Mutating a nanobody against a Hyphomonadaceae DUF6265 protein

The target is a DUF6265 domain-containing protein from Hyphomonadaceae: MKNYILSLTLLCGIAPSASATPPLNPYLTWMSGCWTSESSDYREVWSTDEGSYLFGYALSYDANGAVVFFEQMRIDLFPNDTLIQTFNAYPKGIGPSSFVRTEWDQALITFENAEHDYPQRIKYFATGNGLGAEISLIDGSQARRFEFVRCASN

The starting nanobody is: QVQLQESGGGLVQPGGSLRLSCAASGLTVSTYDMGWFRQAPGKEREFVAMIMSNSDITDYADSVKGRFTISRDNGKNTVYLQMDSLKPEDTAVYYCAAARFIFRYFRSSLVYSSWGQGTQVTVSS

Here is the predicted structure of the unmutated complex.
Amino acid sequence: MKNYILSLTLLCGIAPSASATPPLNPYLTWMSGCWTSESSDYREVWSTDEGSYLFGYALSYDANGAVVFFEQMRIDLFPNDTLIQTFNAYPKGIGPSSFVRTEWDQALITFENAEHDYPQRIKYFATGNGLGAEISLIDGSQARRFEFVRCASN
Amino acid sequence: QVQLQESGGGLVQPGGSLRLSCAASGLTVSTYDMGWFRQAPGKEREFVAMIMSNSDITDYADSVKGRFTISRDNGKNTVYLQMDSLKPEDTAVYYCAAARFIFRYFRSSLVYSSWGQGTQVTVSS
């Protein structure tokens, strides 16, 4: 959560000092919403949620705009009452997989599964105007980086 | 309409080499994720290699890494699979595949939307 406390303070006219280090955002609110590739070939949507889960889905399109592949996802924010989040993927026709959070800060989260074929590591991170993702093997090799933007209103 | 046409298959002895070609029409090989898959009789189709759109980033199945090389020639709108040090276990029908955008599952055949008809590679003495 990027400093919603600072925004609230500005509404009061005289801002008190904000914390020098913003608190971690266990609800991953910077991930929520609709995200698309620059070419609009891919859409990824994450729920806006203050509960125990972020639900998501992803769609891949062909040149005619038809959906050719989809995936459902769920991030468990507090599995077994912990802050060790899990990323759970349910791609159409492919066996499900689960990744455990190994790194996070206010605008980045990393999930890993060393037993998965590829990717073994999934990173999401906020960018100034969008959402970034990077996938790789567990040691960071064969990395592929993606940048997504908010879906258009109309 | 998208068409992918494989060629270059054949019979080769163990230790030999072949170069497969995938000529594309109706898409541009530089802007699509392009891959090679193979299927032996009685087995599921398996990932061999892929090359990412708009880059030279590649990936290979462990069973072919170091022996096979995927590449593309944007001027000929063609993707290649150079296969060296061939083994009997490489015997299969090889398929070229394409997708506009792949995020996570590029080793799965299910994310590729366009396919060629295949070319047979047979490695036997």
């Amino acid at each position: 959560m990027k400093n919603y406390i600072l925004s609230l303070t500005l509404l009061c006219g005289i801002a008190p000092s904000a914390s020098a280090t913003p608190p971690l955002n266990p609800y991953l609110t910077w991930m929520s919403g609709c995200w698309t590739s620059e070419s609009s070939d891919y859409r990824e949507v994450w729920s806006t949620d203050e509960g125990s889960y972020l639900f998501g889905y992803a769609l891949s399109y062909d040149a005619n705009g038809a959906v050719v592949f989809f995936e459902q996802m769920r991030i468990d924010l507090f599995p077994n009452d912990t802050l060790i989040q899990t990323f759970n993927a349910y791609p159409k026709g492919i066996g499900p997989s689960s990744f455990v959070r190994t790194e996070w800060d206010q605008a980045l989260i990393t999930f890993e599964n060393a037993e998965h074929d590829y990717p073994q590591r999934i990173k999401y991170f906020a960018t100034g105007n969008g959402l970034g993702a990077e996938i790789s093997l567990i040691d960071g090799s064969q990395a592929r980086r993606f940048e997504f933007v908010r879906c258009a209103s109309n | 309409q998208v068409q992918l046409q494989e060629s270059g298959g054949g019979l080769v002895q163990p230790g030999g080499s072949l170069r497969l070609s995938c000529a594309a029409s109706g898409l541009t090989v530089s802007t699509y994720d392009m891959g090679w898959f193979r299927q032996a009789p009685g087995k599921e189709r398996e990932f061999v290699a892929m090359i990412m759109s708009n880059s030279d980033i590649t990936d290979y199945a462990d069973s072919v890494k170091g022996r096979f090389t995927i590449s593309r020639d944007n001027g000929k709108n063609t993707v290649y699979l150079q296969m060296d040090s061939l083994k009997p276990e490489d015997t299969a029908v090889y398929y070229c595949a394409a997708a506009r955008f792949i995020f996570r599952y590029f080793r799965s055949s299910l994310v590729y939307s366009s396919w060629g008809q295949g070319t047979q590679v047979t490695v036997s003495s």

The site lies mostly on the target's strands, where aromatic residues such as Y42, F69, F146 and F148 sit among the charges of D41, E71 and R144. The nanobody meets it mainly through CDR3. Numbering is sequential along each chain, with no antibody scheme, and all mutations are in the binder. Every structure and outcome here is computed from models, not measured.

What happens with R to Y at position 100 and F to L at position 106, both in CDR3? Predicted affinity is lower than for the starting design. Binder R100 forms a salt bridge with target D41, whereas the neutral tyrosine rests against target D62. Binder F106 contacts target Y118, while leucine only grazes target R144. Losing the charge pair is a plausible cost, though neither mutation is tested alone.

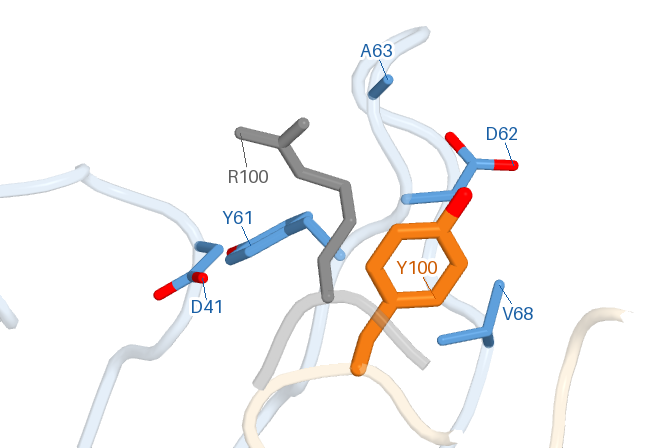
R to Y at position 100, with the old side chain gray, the new one orange, and target residues including D41 and D62 blue. Here and below, any dashes link polar atoms that lie close in one sampled model; the discussion ignores those that don't recur across predictions.

How does CDR3 respond to F to M at position 101, I to M at position 102 and Y to F at position 105? The modelled interaction gets weaker. Binder M101 still reaches target Y42, F146 and F148, but brings no ring to that aromatic cluster. Without its hydroxyl, position 105 loses a hydrogen bond to target E71. These changes may outweigh the new backbone hydrogen bond from binder M102 to target R144.

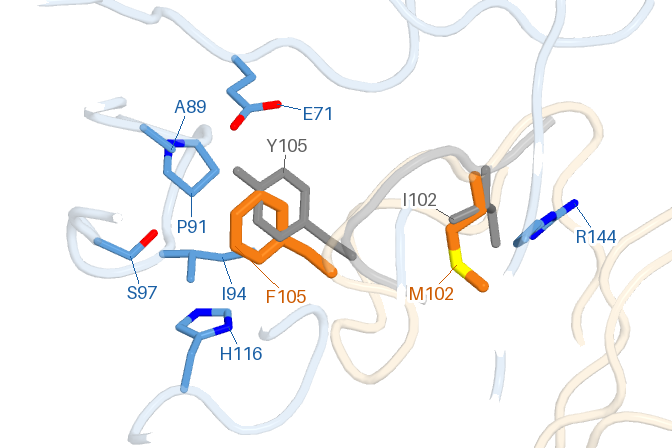
Y to F at position 105 and I to M at position 102, with target E71, P91, I94 and R144.

What follows from M to E at position 52 in CDR2, with R to E at position 104 and Y to V at position 105 in CDR3? This mutant is strongly disfavored by the calculation. Beforehand, binder M52 lies against target R144, while binder R104 and Y105 both engage target E71. The mutant cannot be placed reliably, so its contacts are unknown. An acid facing target E71 would be expected to repel it, and valine lacks tyrosine's reach.

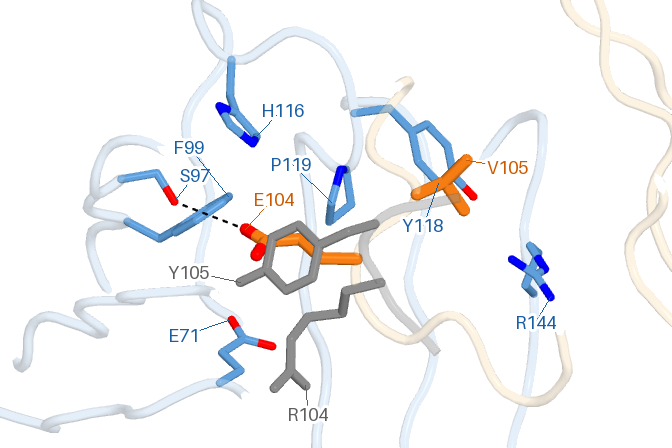
R to E at position 104 and Y to V at position 105, with target E71, Y118 and P119.

What about shortening two CDR3 side chains, L to V at position 110 and V to A at position 111? The pair is predicted to strengthen binding and becomes the running best. Position 110 shifts from target G93 to I94, while position 111 largely withdraws from target F69. Isoleucine offers more hydrophobic surface than glycine, which may explain the gain, but either mutation could be responsible.

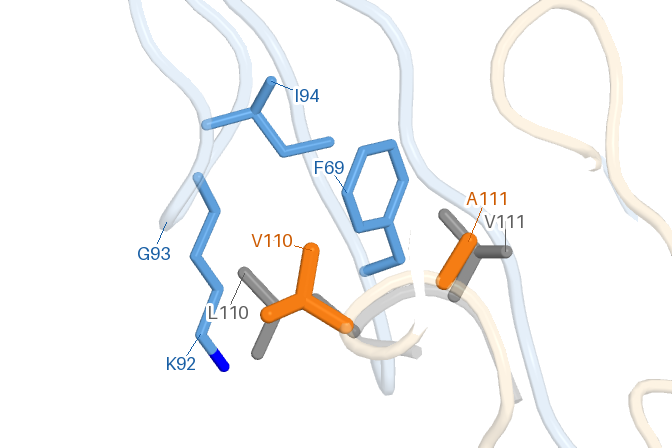
L to V at position 110 and V to A at position 111, with target F69, G93 and I94.

How do V to I at position 110, A to V at position 111 and S to N at position 113 compare? Predicted affinity is much lower. Position 110 leaves target I94 for F69 and G93, position 111 returns to target F69, and position 113, also in CDR3, stays against target V68. Binder R107 loses contact with target Y118. Extra bulk here may shift the loop, consistent with the preceding result.

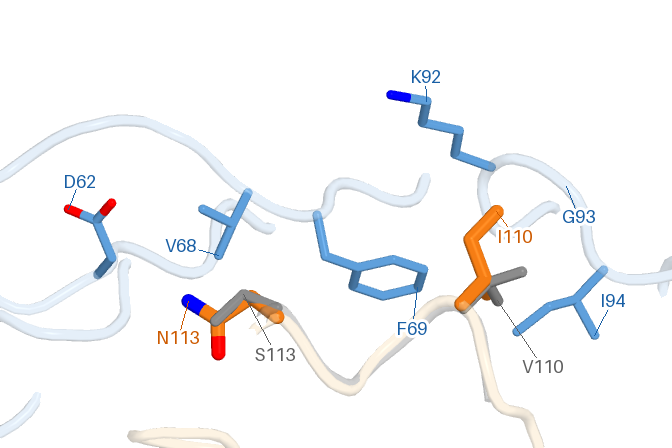
V to I at position 110 and S to N at position 113, with target V68, F69, G93 and I94.

What is the effect of Y to R at position 32 in CDR1 and R to N at position 107 in CDR3? The mutant is far inferior by the score, and its placement is too uncertain to assign contacts. Binder Y32 only brushes target A63, but binder R107 pairs with target D117 and lies against Y118. Replacing that long, charged side chain with a short amide seems the likelier cause.

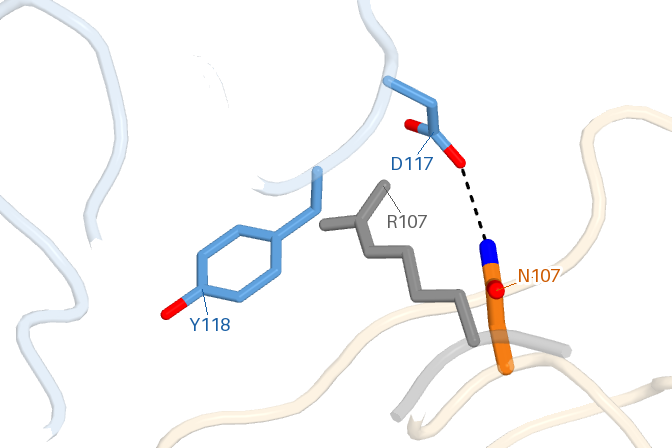
R to N at position 107, with target D117 and Y118.

Where do R to K at position 100, Y to F at position 105 and R to T at position 107 lead? The modelled interaction gets much weaker. Lysine keeps the charge and still touches target D41, but loses the salt bridge and a hydrogen bond to the backbone of target D62. Binder F105 keeps its packing without the hydrogen bond to target E71, and binder T107 lets go of target D117 and Y118. These polar losses probably add up.

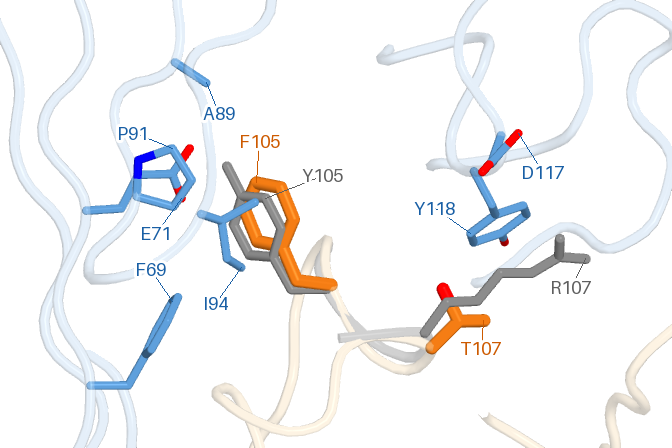
Y to F at position 105 and R to T at position 107, with target F69, E71, D117 and Y118.

What comes of M to W at position 52, F to I at position 101 and R to K at position 104? They are predicted to weaken binding greatly. Tryptophan adds contact with target A143, but isoleucine gives up target S37, Y42 and F148. Lysine preserves the salt bridge to target E71 while losing arginine's hydrogen bond to target Y124. This suggests that shape matters here beyond hydrophobicity and charge.

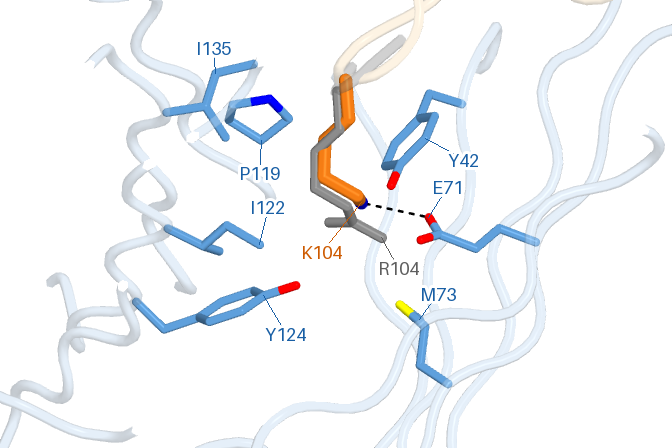
R to K at position 104, with target E71, P119, I122 and Y124.

How does M to E at position 52 fare alongside S to H at position 108 and S to D at position 113? The calculation favors this mutant, which becomes the running best. Binder E52 adds a salt bridge to target R144, which methionine could only lie against. In CDR3, binder H108 keeps the contact with target I94, and binder D113 stays on target V68 despite the like charge of nearby target D62. The salt bridge is the likeliest benefit, which suggests that the earlier loss involving E52 came from positions 104 and 105.

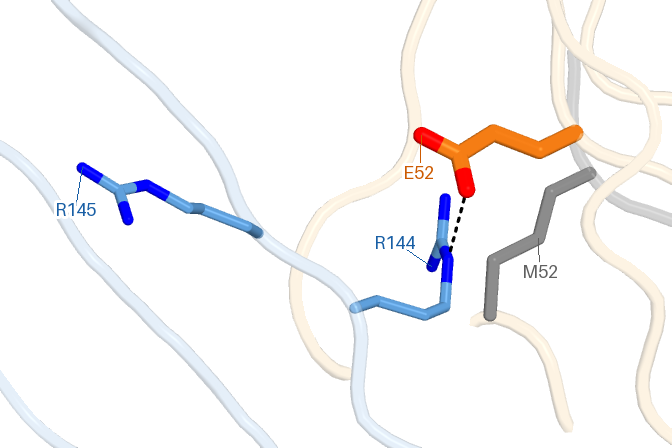
M to E at position 52, with target R144 and R145.

What do F to Y at position 101 and R to T at position 107 do? Predicted affinity falls sharply. Tyrosine retains phenylalanine's partners and adds a backbone hydrogen bond with target S60. Threonine finds no lasting partner, whereas arginine engages target D117, Y118 and Q142. The contacts point to position 107, although a cost from the added hydroxyl cannot be excluded.

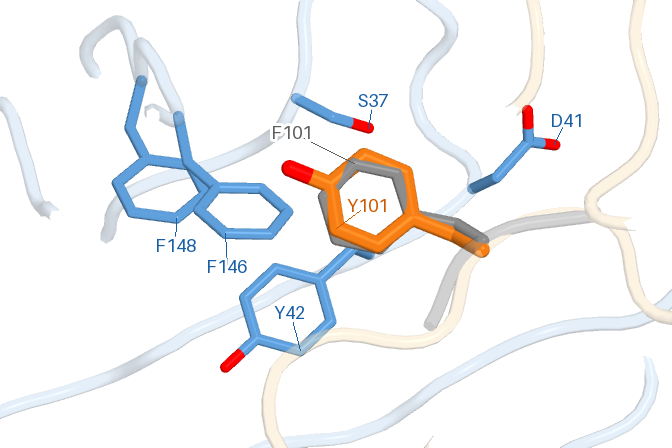
F to Y at position 101, with target Y42, F146 and F148.

What if Y to R at position 32 accompanies F to L at position 106? The result is inferior by the score. Position 32 loses its faint contact with target A63, and leucine trades target Y118 for I135 and F146 while staying beside R144. Elsewhere, binder R100 loses packing with target D41 and A63, and binder F103 loses its backbone hydrogen bond to target R144. Other contacts appear, but the rearranged loop may fit less well.

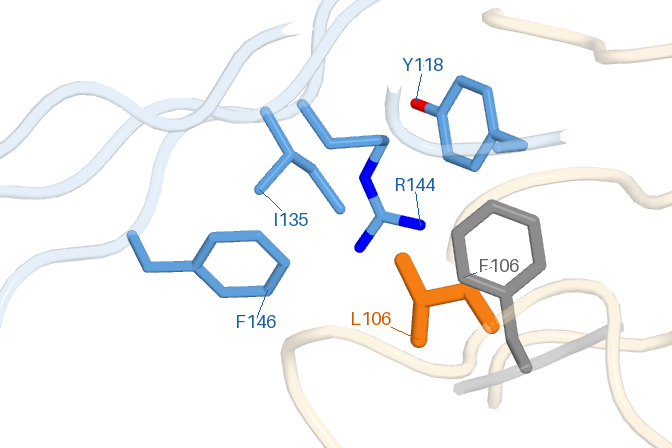
F to L at position 106, with target Y118, I135, R144 and F146.

How does the interface take F to Q at position 101 and F to V at position 103? Binding is predicted to weaken. Glutamine hydrogen-bonds to target S37 but leaves the aromatic cluster. Valine keeps target Y42 and F146 yet no longer reaches A133, I135 or F148. This hydrophobic surface appears better covered by the two large CDR3 rings.

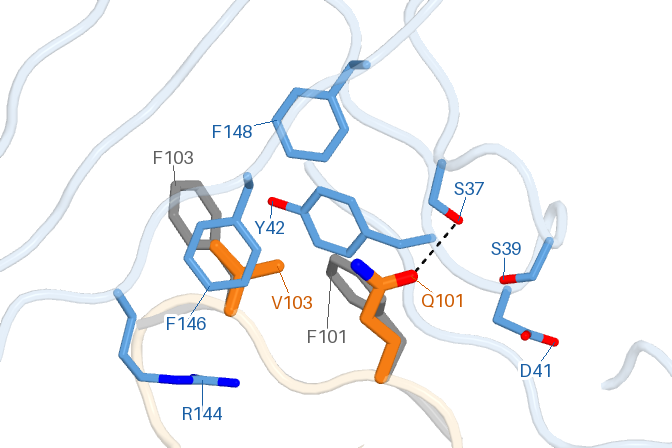
F to V at position 103 and F to Q at position 101, with target S37, Y42, F146 and F148.

What results from T to D at position 31 in CDR1 and F to V at position 106? Predicted affinity is higher, and both mutations join the running best. Position 31 has no stable target contact before or after. Valine keeps target Y118 and R144, and binder I102 gains a backbone hydrogen bond to target R144. Both leucine mutants lost the contact with target Y118, so valine may seat the loop better, but the contacts do not fully explain the gain.

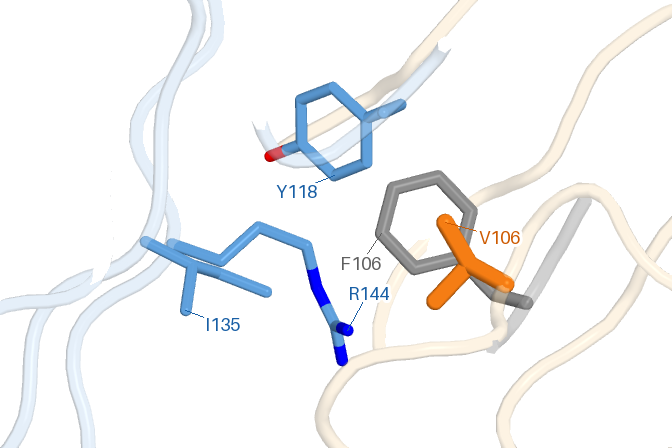
F to V at position 106, with target Y118, I135 and R144.

How do D to W at position 33 in CDR1 and R to W at position 107 perform? The calculation disfavors them. Binder W33 lies against target R144 and F146, and binder W107 against target D117 and Y118, but each gives up a salt bridge. The backbone hydrogen bonds from binder I102 and F103 to target R144 also vanish. New contacts, including a salt bridge from binder D59 to target R144, apparently do not compensate.

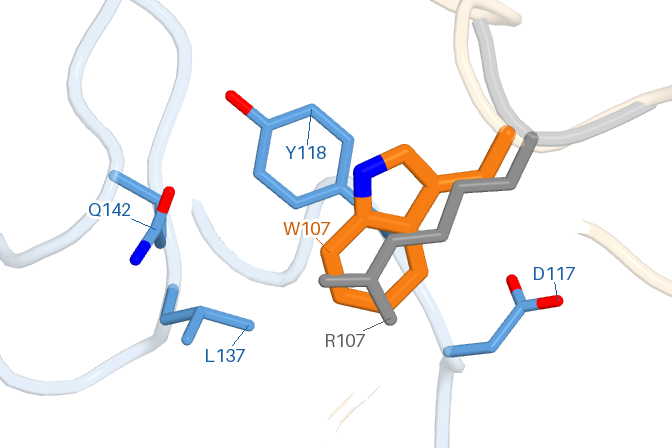
R to W at position 107, with target D117, Y118, L137 and Q142.

What happens with R to N at position 100, R to H at position 104 and R to Q at position 107? The modelled interaction gets far weaker, with no dependable bound arrangement to inspect. The arginines pair with target D41, E71 and D117, respectively. Their shorter, largely neutral replacements probably cannot satisfy those acids.

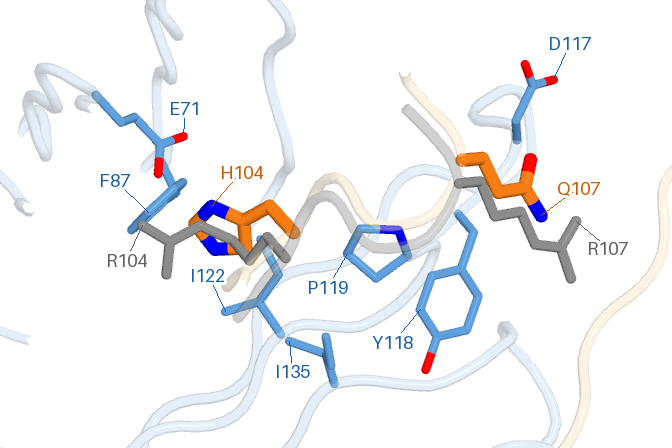
R to H at position 104 and R to Q at position 107, with target E71, D117, Y118 and P119.

The overall best carries D31, E52, V106, H108, V110, A111 and D113. Its interface is modelled with confidence, and its predicted affinity is much higher than at the start. Its sequence is: QVQLQESGGGLVQPGGSLRLSCAASGLTVSDYDMGWFRQAPGKEREFVAMIESNSDITDYADSVKGRFTISRDNGKNTVYLQMDSLKPEDTAVYYCAAARFIFRYVRHSVAYDSWGQGTQVTVSS

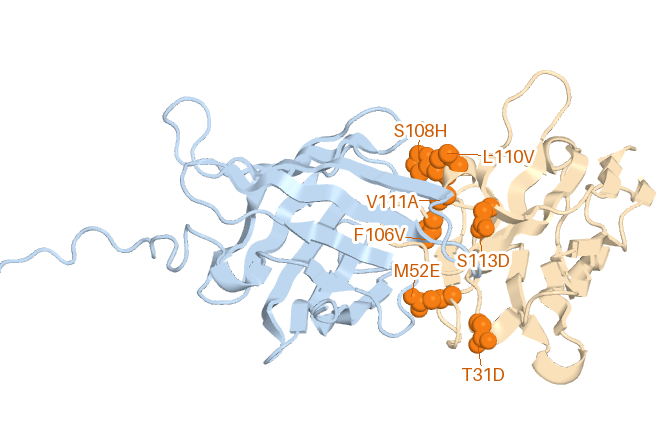
The final complex, with the target pale blue, the binder pale orange, and side chains that differ from the start as orange spheres.

The predictions favor a CDR3 that combines matched charges with aromatic packing. Arginines at binder positions 100, 104 and 107 pair with target D41, E71 and D117. Phenylalanines at positions 101 and 103 cover the patch around target Y42, F146 and F148, and tyrosine at position 105 supplies both packing and a hydrogen bond to target E71. Outside CDR3, acids at binder positions 33 and 52 pair with target R144, which the loop's backbone also holds.

Compact side chains are favored at binder positions 106, 110 and 111. The predictions argue against replacing the arginines, even with lysine, removing the aromatic rings at 101, 103 and 105, or adding bulk at 110 and 111. Because every mutant combines changes, each single-position preference remains an inference.